# A helical minibinder against NADH-quinone oxidoreductase subunit C

The target was subunit C of bacterial NADH-quinone oxidoreductase, the respiratory enzyme also called complex I. Its site combined a sheet bearing charged side chains with a neighbouring helix and loops rich in hydrophobic ones. The binder was a three-helix protein of 94 residues.

Target sequence: MEIKELLQQKLKEQFPETDFEFSEFREELTIKFPKEKVVEISSFLKSDTELEFIQCSDVTAIDWAKRKNRFTIVYNIYSFKNDFRLRLKADVDESDCSIDSVSLVWKAANWQERETYDMYGINFNGHPDLRRMYMPEDFEHYPLRKDFPLLGIPGSLPLPKK

Starting binder sequence: DDEEFIEEIKHELDRMKVMLMVFRYFIAKVKDPDGREKAERLAEKLANMFERMKKMLKAFEKADDDDEVAEEHFERYRELKEEFAEARREFRAQ

Predicted starting complex, target first:
């Protein structure tokens, strides 16, 4: 309870002009903000001496298919100091399908952003080595996109089907 | 709210399903026999966790207004999700 209030207070003080959306489900706190703020907010959450979110355990995305902001990038971060998990969300529009990399904030985000890029085709600006992770570099599709042809084509990955 | 979060969990399960297909594709390309065997064992472990997580989500949805039963299934789902993430990290190292 106190950490949740402290977190909201610090974010509003540090980023007074940022529109945060706070939500909670069964003790899972989520903070949503404009994608342009991801590096600033991530850096603050990591370095603030009372927060210390020093671990990024996952970077993923949700494909909402036909929404204007088609993708939501989801970050799962952790503070050992506070024993507290936090989810971060930022929407990404398909027409500008990119977000700044947080790989310089959390080194673990490096491979997780590559995986997200490989699966969804979301670019991570400033990533030191953004390339496909599982699929061949010349693979023309993103397997986790809703429009990937899995419908009616079992084993539709284009290279040797096993 | 429960509806929105359940939808996000369903997206996560769909992601895991596709990731398992991607992992099986990737395993076929591993040339080192020991590395391939380790990757296959991890993929089987991941597939079992995925099936268990699906069962936990169904049980959670069935619990309806019984908050105590719903909480038990959700906590087990969360534990399996963390185990899945850990096994995925090991798979990447292969």
């Amino acid at each position: 309870m106190e950490i949740k209030e402290l977190l909201q207070q610090k974010l509003k003080e540090q980023f007074p002009e940022t529109d945060f959306e706070f939500s909670e489900f069964r003790e899972e706190l989520t903070i949503k903000f404009p994608k342009e703020k991801v590096v600033e907010i991530s850096s603050f959450l990591k370095s603030d001496t009372e927060l210390e979110f020093i671990q990024c355990s996952d970077v993923t995305a949700i494909d909402w298919a036909k929404r204007k902001n088609r993708f939501t990038i989801v970050y799962n971060i952790y503070s050992f100091k506070n024993d507290f998990r936090l989810r971060l969300k930022a929407d990404v529009d398909e027409s500008d399908c990119s977000i700044d990399s947080v790989s310089l904030v959390w080194k673990a985000a490096n491979w997780q952003e590559r995986e997200t890029y490989d699966m969804y085709g979301i670019n991570f600006n400033g990533h030191p080595d953004l390339r496909r992770m599982y699929m061949p570099e010349d693979f023309e599709h993103y397997p986790l996109r809703k429009d990937f042809p899995l419908l009616g084509i079992p084993g539709s990955l284009p290279l040797p089907k096993k | 709210d429960d509806e929105e979060f359940i939808e996000e969990i369903k997206h996560e399960l769909d992601r895991m399903k596709v990731m398992l297909m991607v992992f099986r594709y990737f395993i076929a390309k591993v040339k080192d026999p020991d590395g391939r065997e380790k990757a296959e064992r991890l993929a089987e472990k991941l597939a079992n966790m995925f099936e268990r997580m699906k069962k936990m989500l169904k049980a959670f949805e069935k619990a309806d207004d019984d908050d105590e039963v719903a909480e038990e299934h959700f906590e087990r789902y969360r534990e399996l999700k963390e185990e899945f993430a850990e096994a995925r990290r090991e798979f990447r190292a292969q």

All structures and binding effects described here were computed rather than measured. Each variant was built on, and compared with, the best design so far, called the reference.

## Helix 3 and the charged surface

M21Q+R88K ranked about level with the starting design, which remained the reference. In helix 1, glutamine gave up M21's contact with target L150. In helix 3, lysine kept R88's packing against target W111 and E115 and its salt bridge to E115, but lost the bridge to D58. A shorter cationic side chain seemed adequate here.

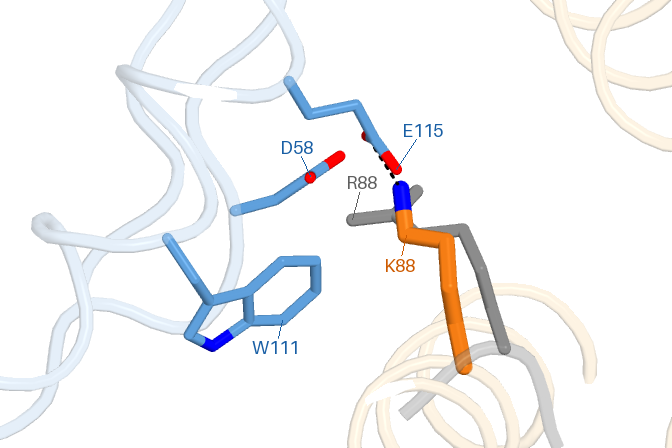
R88K beside target D58, W111 and E115, with the old side chain gray, the new one orange and target residues blue. Only one of the repeated predictions is pictured each time, with dashes for its possible hydrogen bonds; the description keeps to bonds found in a majority of the models.

D2E+R78K also left the ranking essentially unchanged and was not retained. Binder position 2 packed on target F25 with either acid. K78 preserved the salt bridge to target E28 and still lay near the like-charged R85, but lacked the arginine's hydrogen bond to the target R26 backbone. That bond appeared dispensable.

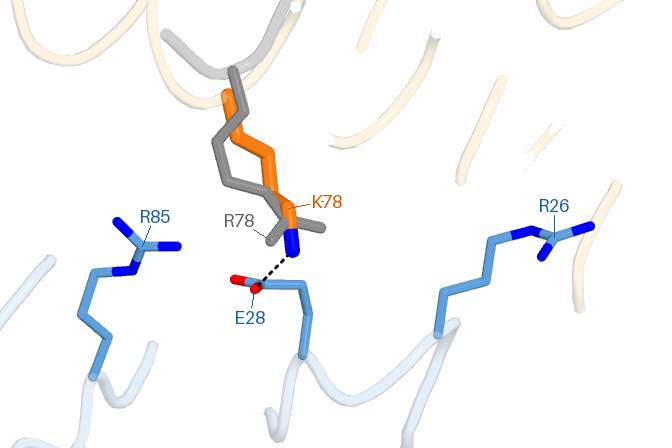
R78K with target R26, E28 and R85.

R88Y+R89Y was predicted to bind more weakly and was discarded. Binder Y88 packed on target Y134, abandoning W111 and the salt bridges to D58 and E115, while position 89 went from grazing W111 to grazing R114. Contacts also shifted at the far end of helix 3. Given the tolerance for lysine, removing the positive charge at 88 was a plausible cause.

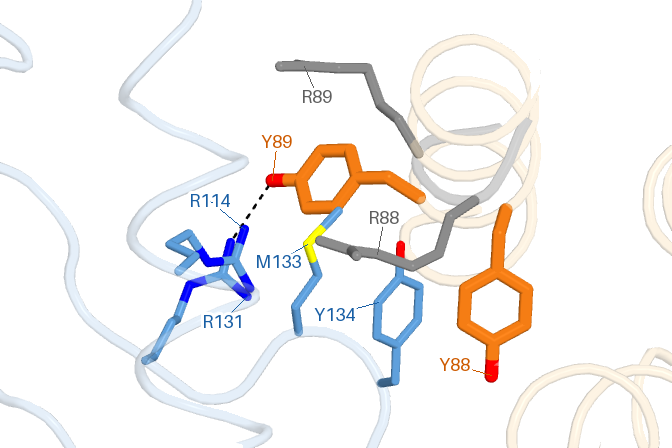
R88Y+R89Y with target R114, R131, M133 and Y134, the old binder superimposed on the new pose.

M21I+R78Q ranked higher and became the reference. Binder I21 brushed target L150, I153, L157 and L159, where methionine had packed on L150. Q78 lost the arginine's links to target R26 and E28 but still packed on R85, now without a like charge. Relief of that repulsion may have helped, although isoleucine's share could not be separated.

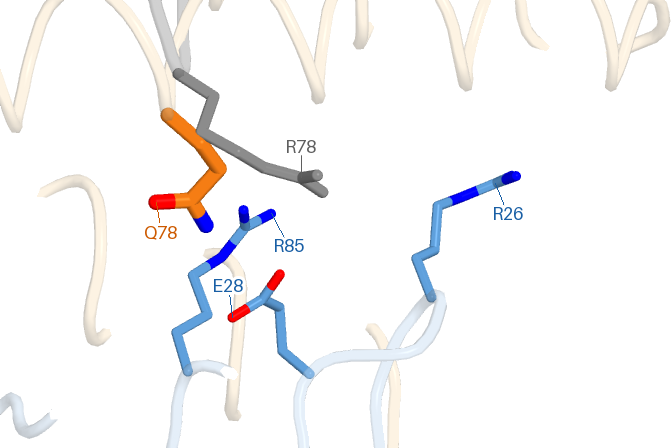
R78Q with target R26, E28 and R85.

With R24M+Q78S, the ranking fell and the reference stood. Binder R24 had only grazed target P158, whereas methionine packed on L157 and P160. Serine at 78 no longer packed on target R85 and scarcely reached E28. The added hydrophobic contact may have failed to offset the shortening of that polar side chain.

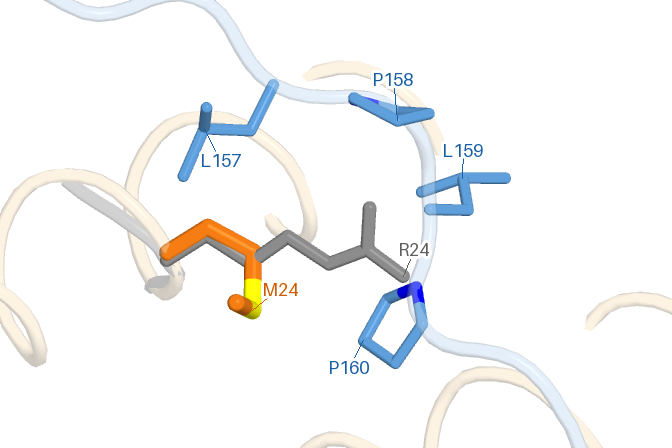
R24M beside target L157, P158, L159 and P160.

## The ends of the helices

F5L+R89A ranked lower and was dropped. Near the start of helix 1, the binder's F5 had packed on target F25 and R87, but leucine reached only F25. Alanine at 89 still touched target W111, as arginine did in the reference. Elsewhere, binder H11 lost target W64, while R15 gained a salt bridge to E115.

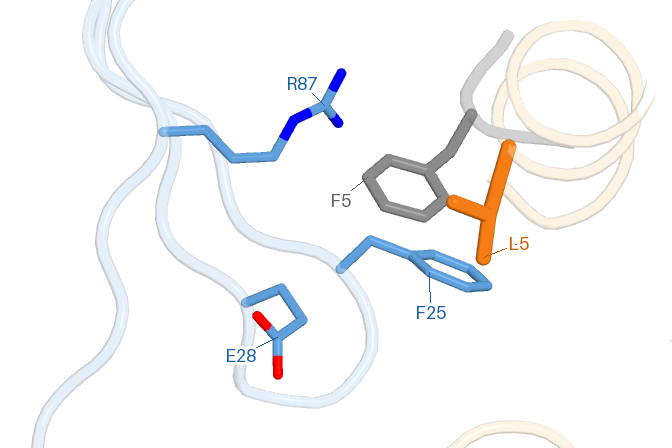
F5L with target F25, E28 and R87.

Weaker binding was also predicted for F5L+R92V, which was not kept. Binder L5 again missed target R87. V92 retained the arginine's contacts with target W111 and M133, although binder R88 stopped packing on E115. The recurrence suggested that position 5 benefited from a broad aromatic ring, but neither variant tested leucine alone.

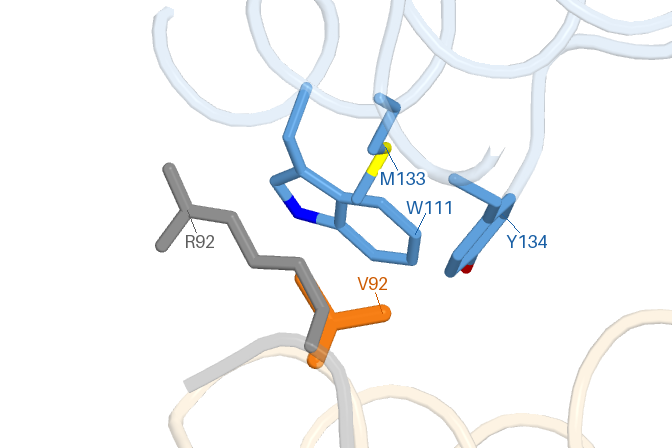
R92V with target W111, M133 and Y134.

## Helix 1 across the loops and sheet

K17Y+A70Q fell below the reference and was set aside. Binder K17 had no persistent partner, whereas tyrosine packed on target L150, L159 and K162. Position 70 merely brushed target R26 before and after. Despite new salt bridges elsewhere, binder D2, E8 and H11 lost packing on target F25, I62 and W64, respectively. The added ring may have shifted helix 1 away from these partners.

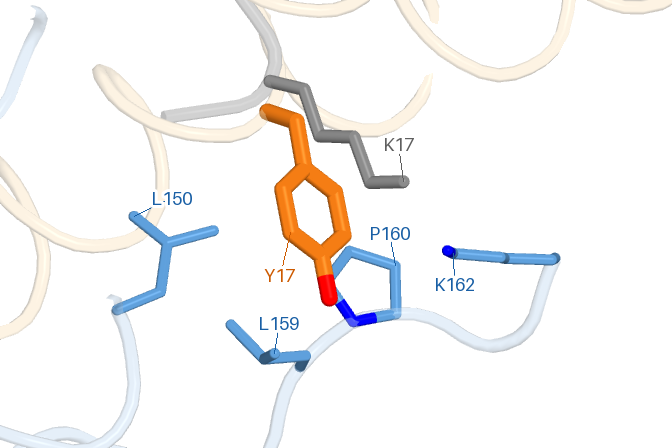
K17Y among target L150, L159, P160 and K162.

V22I+D67E was predicted to bind more weakly, leaving the reference in place. Binder I22 kept valine's contacts with target M119, Y134 and P143 and added M135, but binder Y25 lost M135 and P136. Either acid at 67 formed a salt bridge with target R26. Isoleucine's extra carbon may have crowded an already filled hydrophobic patch.

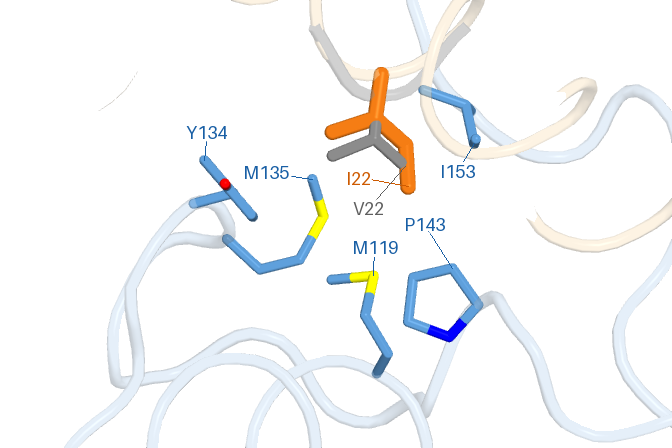
V22I with target M119, Y134, M135, P143 and I153.

D2K+E8I ranked lower and went no further. The binder's E8 had formed salt bridges with target R87 and K89 while packing on I62 and W64; isoleucine maintained none of these. K2 lost target F25, and binder F60 also left F25 and R26. Replacing these acids probably suited this basic stretch of the target poorly.

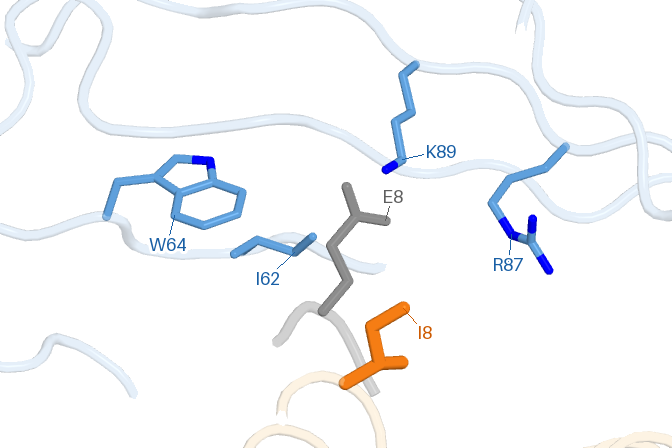
E8I with target I62, W64, R87 and K89.

## The edges of the interface

D1S+R92A was predicted to bind more tightly and became the reference. Binder position 1 had no lasting target contact in either form. Alanine at 92 kept target W111 and relinquished M133. A long, flexible arginine was evidently unnecessary there, but the contacts did not explain the gain or identify which substitution supplied it.

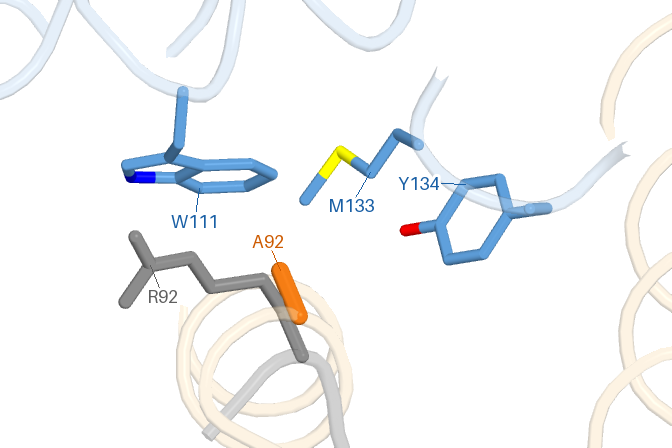
R92A with target W111, M133 and Y134.

Y25F+F26Y made no appreciable difference to the ranking and was not adopted. The binder's ring at 25 stayed on target M135 and P136, exchanging P154 for L157, and its ring at 26 stayed on Y134. Aromatic packing seemed to matter more than which ring carried a hydroxyl.

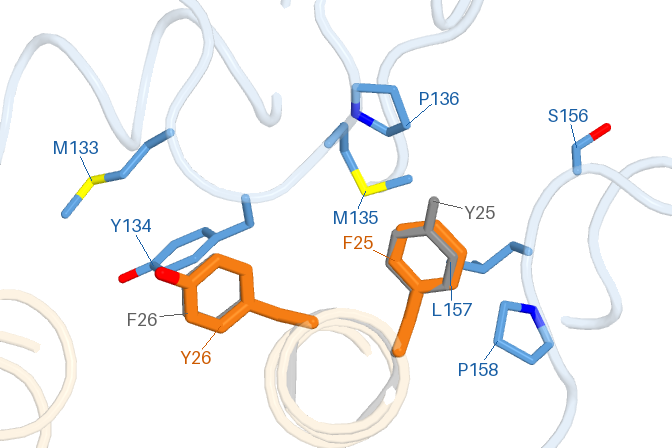
Y25F+F26Y against the target's M133–P136 and S156–P158 segments.

## Side chains along helices 1 and 3

V18A+Q78Y ranked below the reference and was discarded. Binder A18 retained target L144 but lost L150, and Y78 packed on target R85 as glutamine had. Binder M19 also lost target E115, and H11 lost W64, although new salt bridges formed elsewhere. Alanine may have underfilled its hydrophobic site, while the larger ring at 78 found no additional partner.

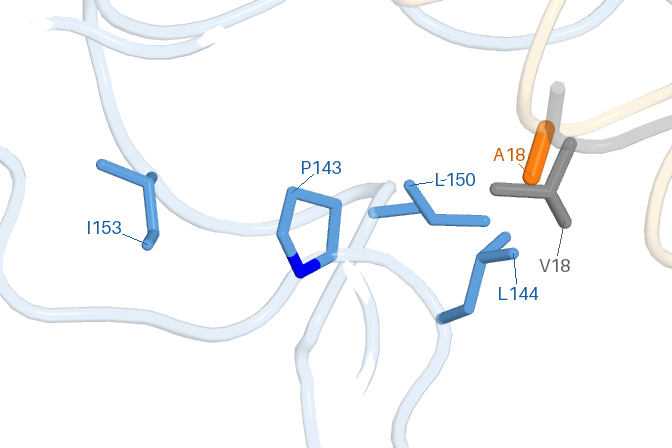
V18A with target P143, L144, L150 and I153.

For E71D+A85N, tighter binding was predicted, and the variant became the reference. The binder's E71 had by then only grazed target R26, whereas the shorter aspartate formed a salt bridge with it. Binder N85 packed on target D58, where alanine had just brushed S57. Either polar contact could have contributed, despite binder E12 now lying near the like-charged D58.

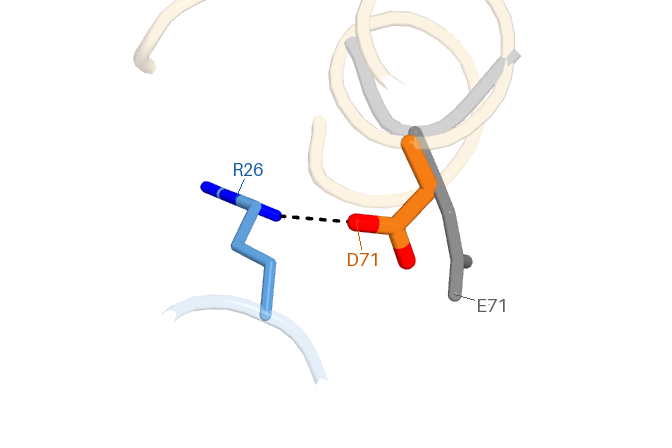
E71D beside target R26.

V22I+A70L ranked far lower and was not retained. Binder I22 touched the same target residues as valine, M119, Y134 and P143, while position 70 went from brushing target R26 to packing on it. These contacts did not explain so large a fall. Crowding was possible at either position, since both had also been enlarged in earlier, lower-ranking variants.

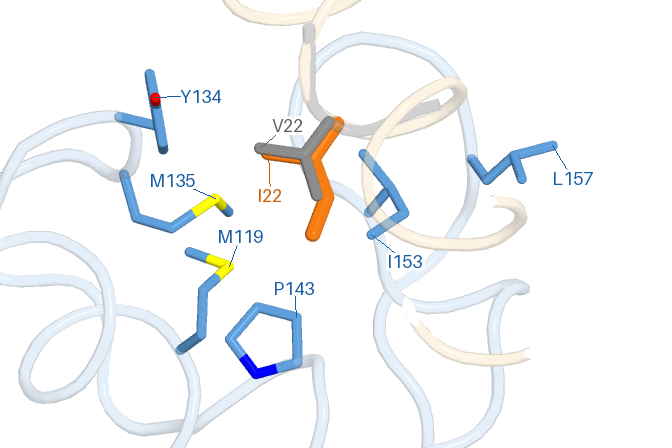
V22I with target M119, Y134, M135, P143, I153 and L157.

## The assembled interface

The best design carried D1S+M21I+E71D+R78Q+A85N+R92A. It ranked far higher than the start, and its interface was predicted with confidence.

Final binder sequence: SDEEFIEEIKHELDRMKVMLIVFRYFIAKVKDPDGREKAERLAEKLANMFERMKKMLKAFEKADDDDEVADEHFERYQELKEEFNEARREFAAQ

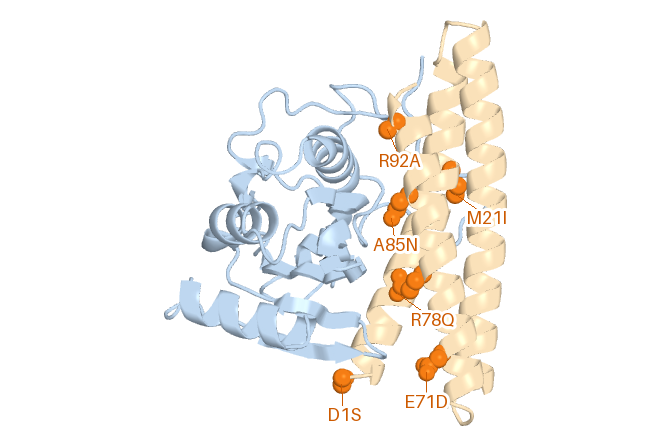
The final complex, with the target pale blue, the binder pale orange and side chains differing from the start shown as orange spheres.

## What the predictions favored

Because substitutions came in pairs, preferences at single positions remained inferences. The predictions favored a hydrophobic face on helix 1, with binder V18, M19 and V22 against target M119, Y134, P143 and L144, and aromatic rings at 25 and 26 over target Y134–P136. Binder F5, F60 and F74 gathered around target F25, while H11 rested on I62 and W64.

Around this packing, the favored charges complemented the target: glutamate at binder position 8 for target R87 and K89, acids at 67 and 71 for R26, and a cation at 88 for D58 and E115. The best design also had neutral amides at 78 and 85, facing target R85 and D58, isoleucine at 21 and alanine at 92.

The predictions disfavored variants that shrank binder positions 5 or 18, enlarged 22 or 70, removed the charge at 8 or 88, or put serine or tyrosine at 78. Variants adding hydrophobic contacts through 17 or 24 also ranked lower, so extra contact alone was a poor guide to predicted binding.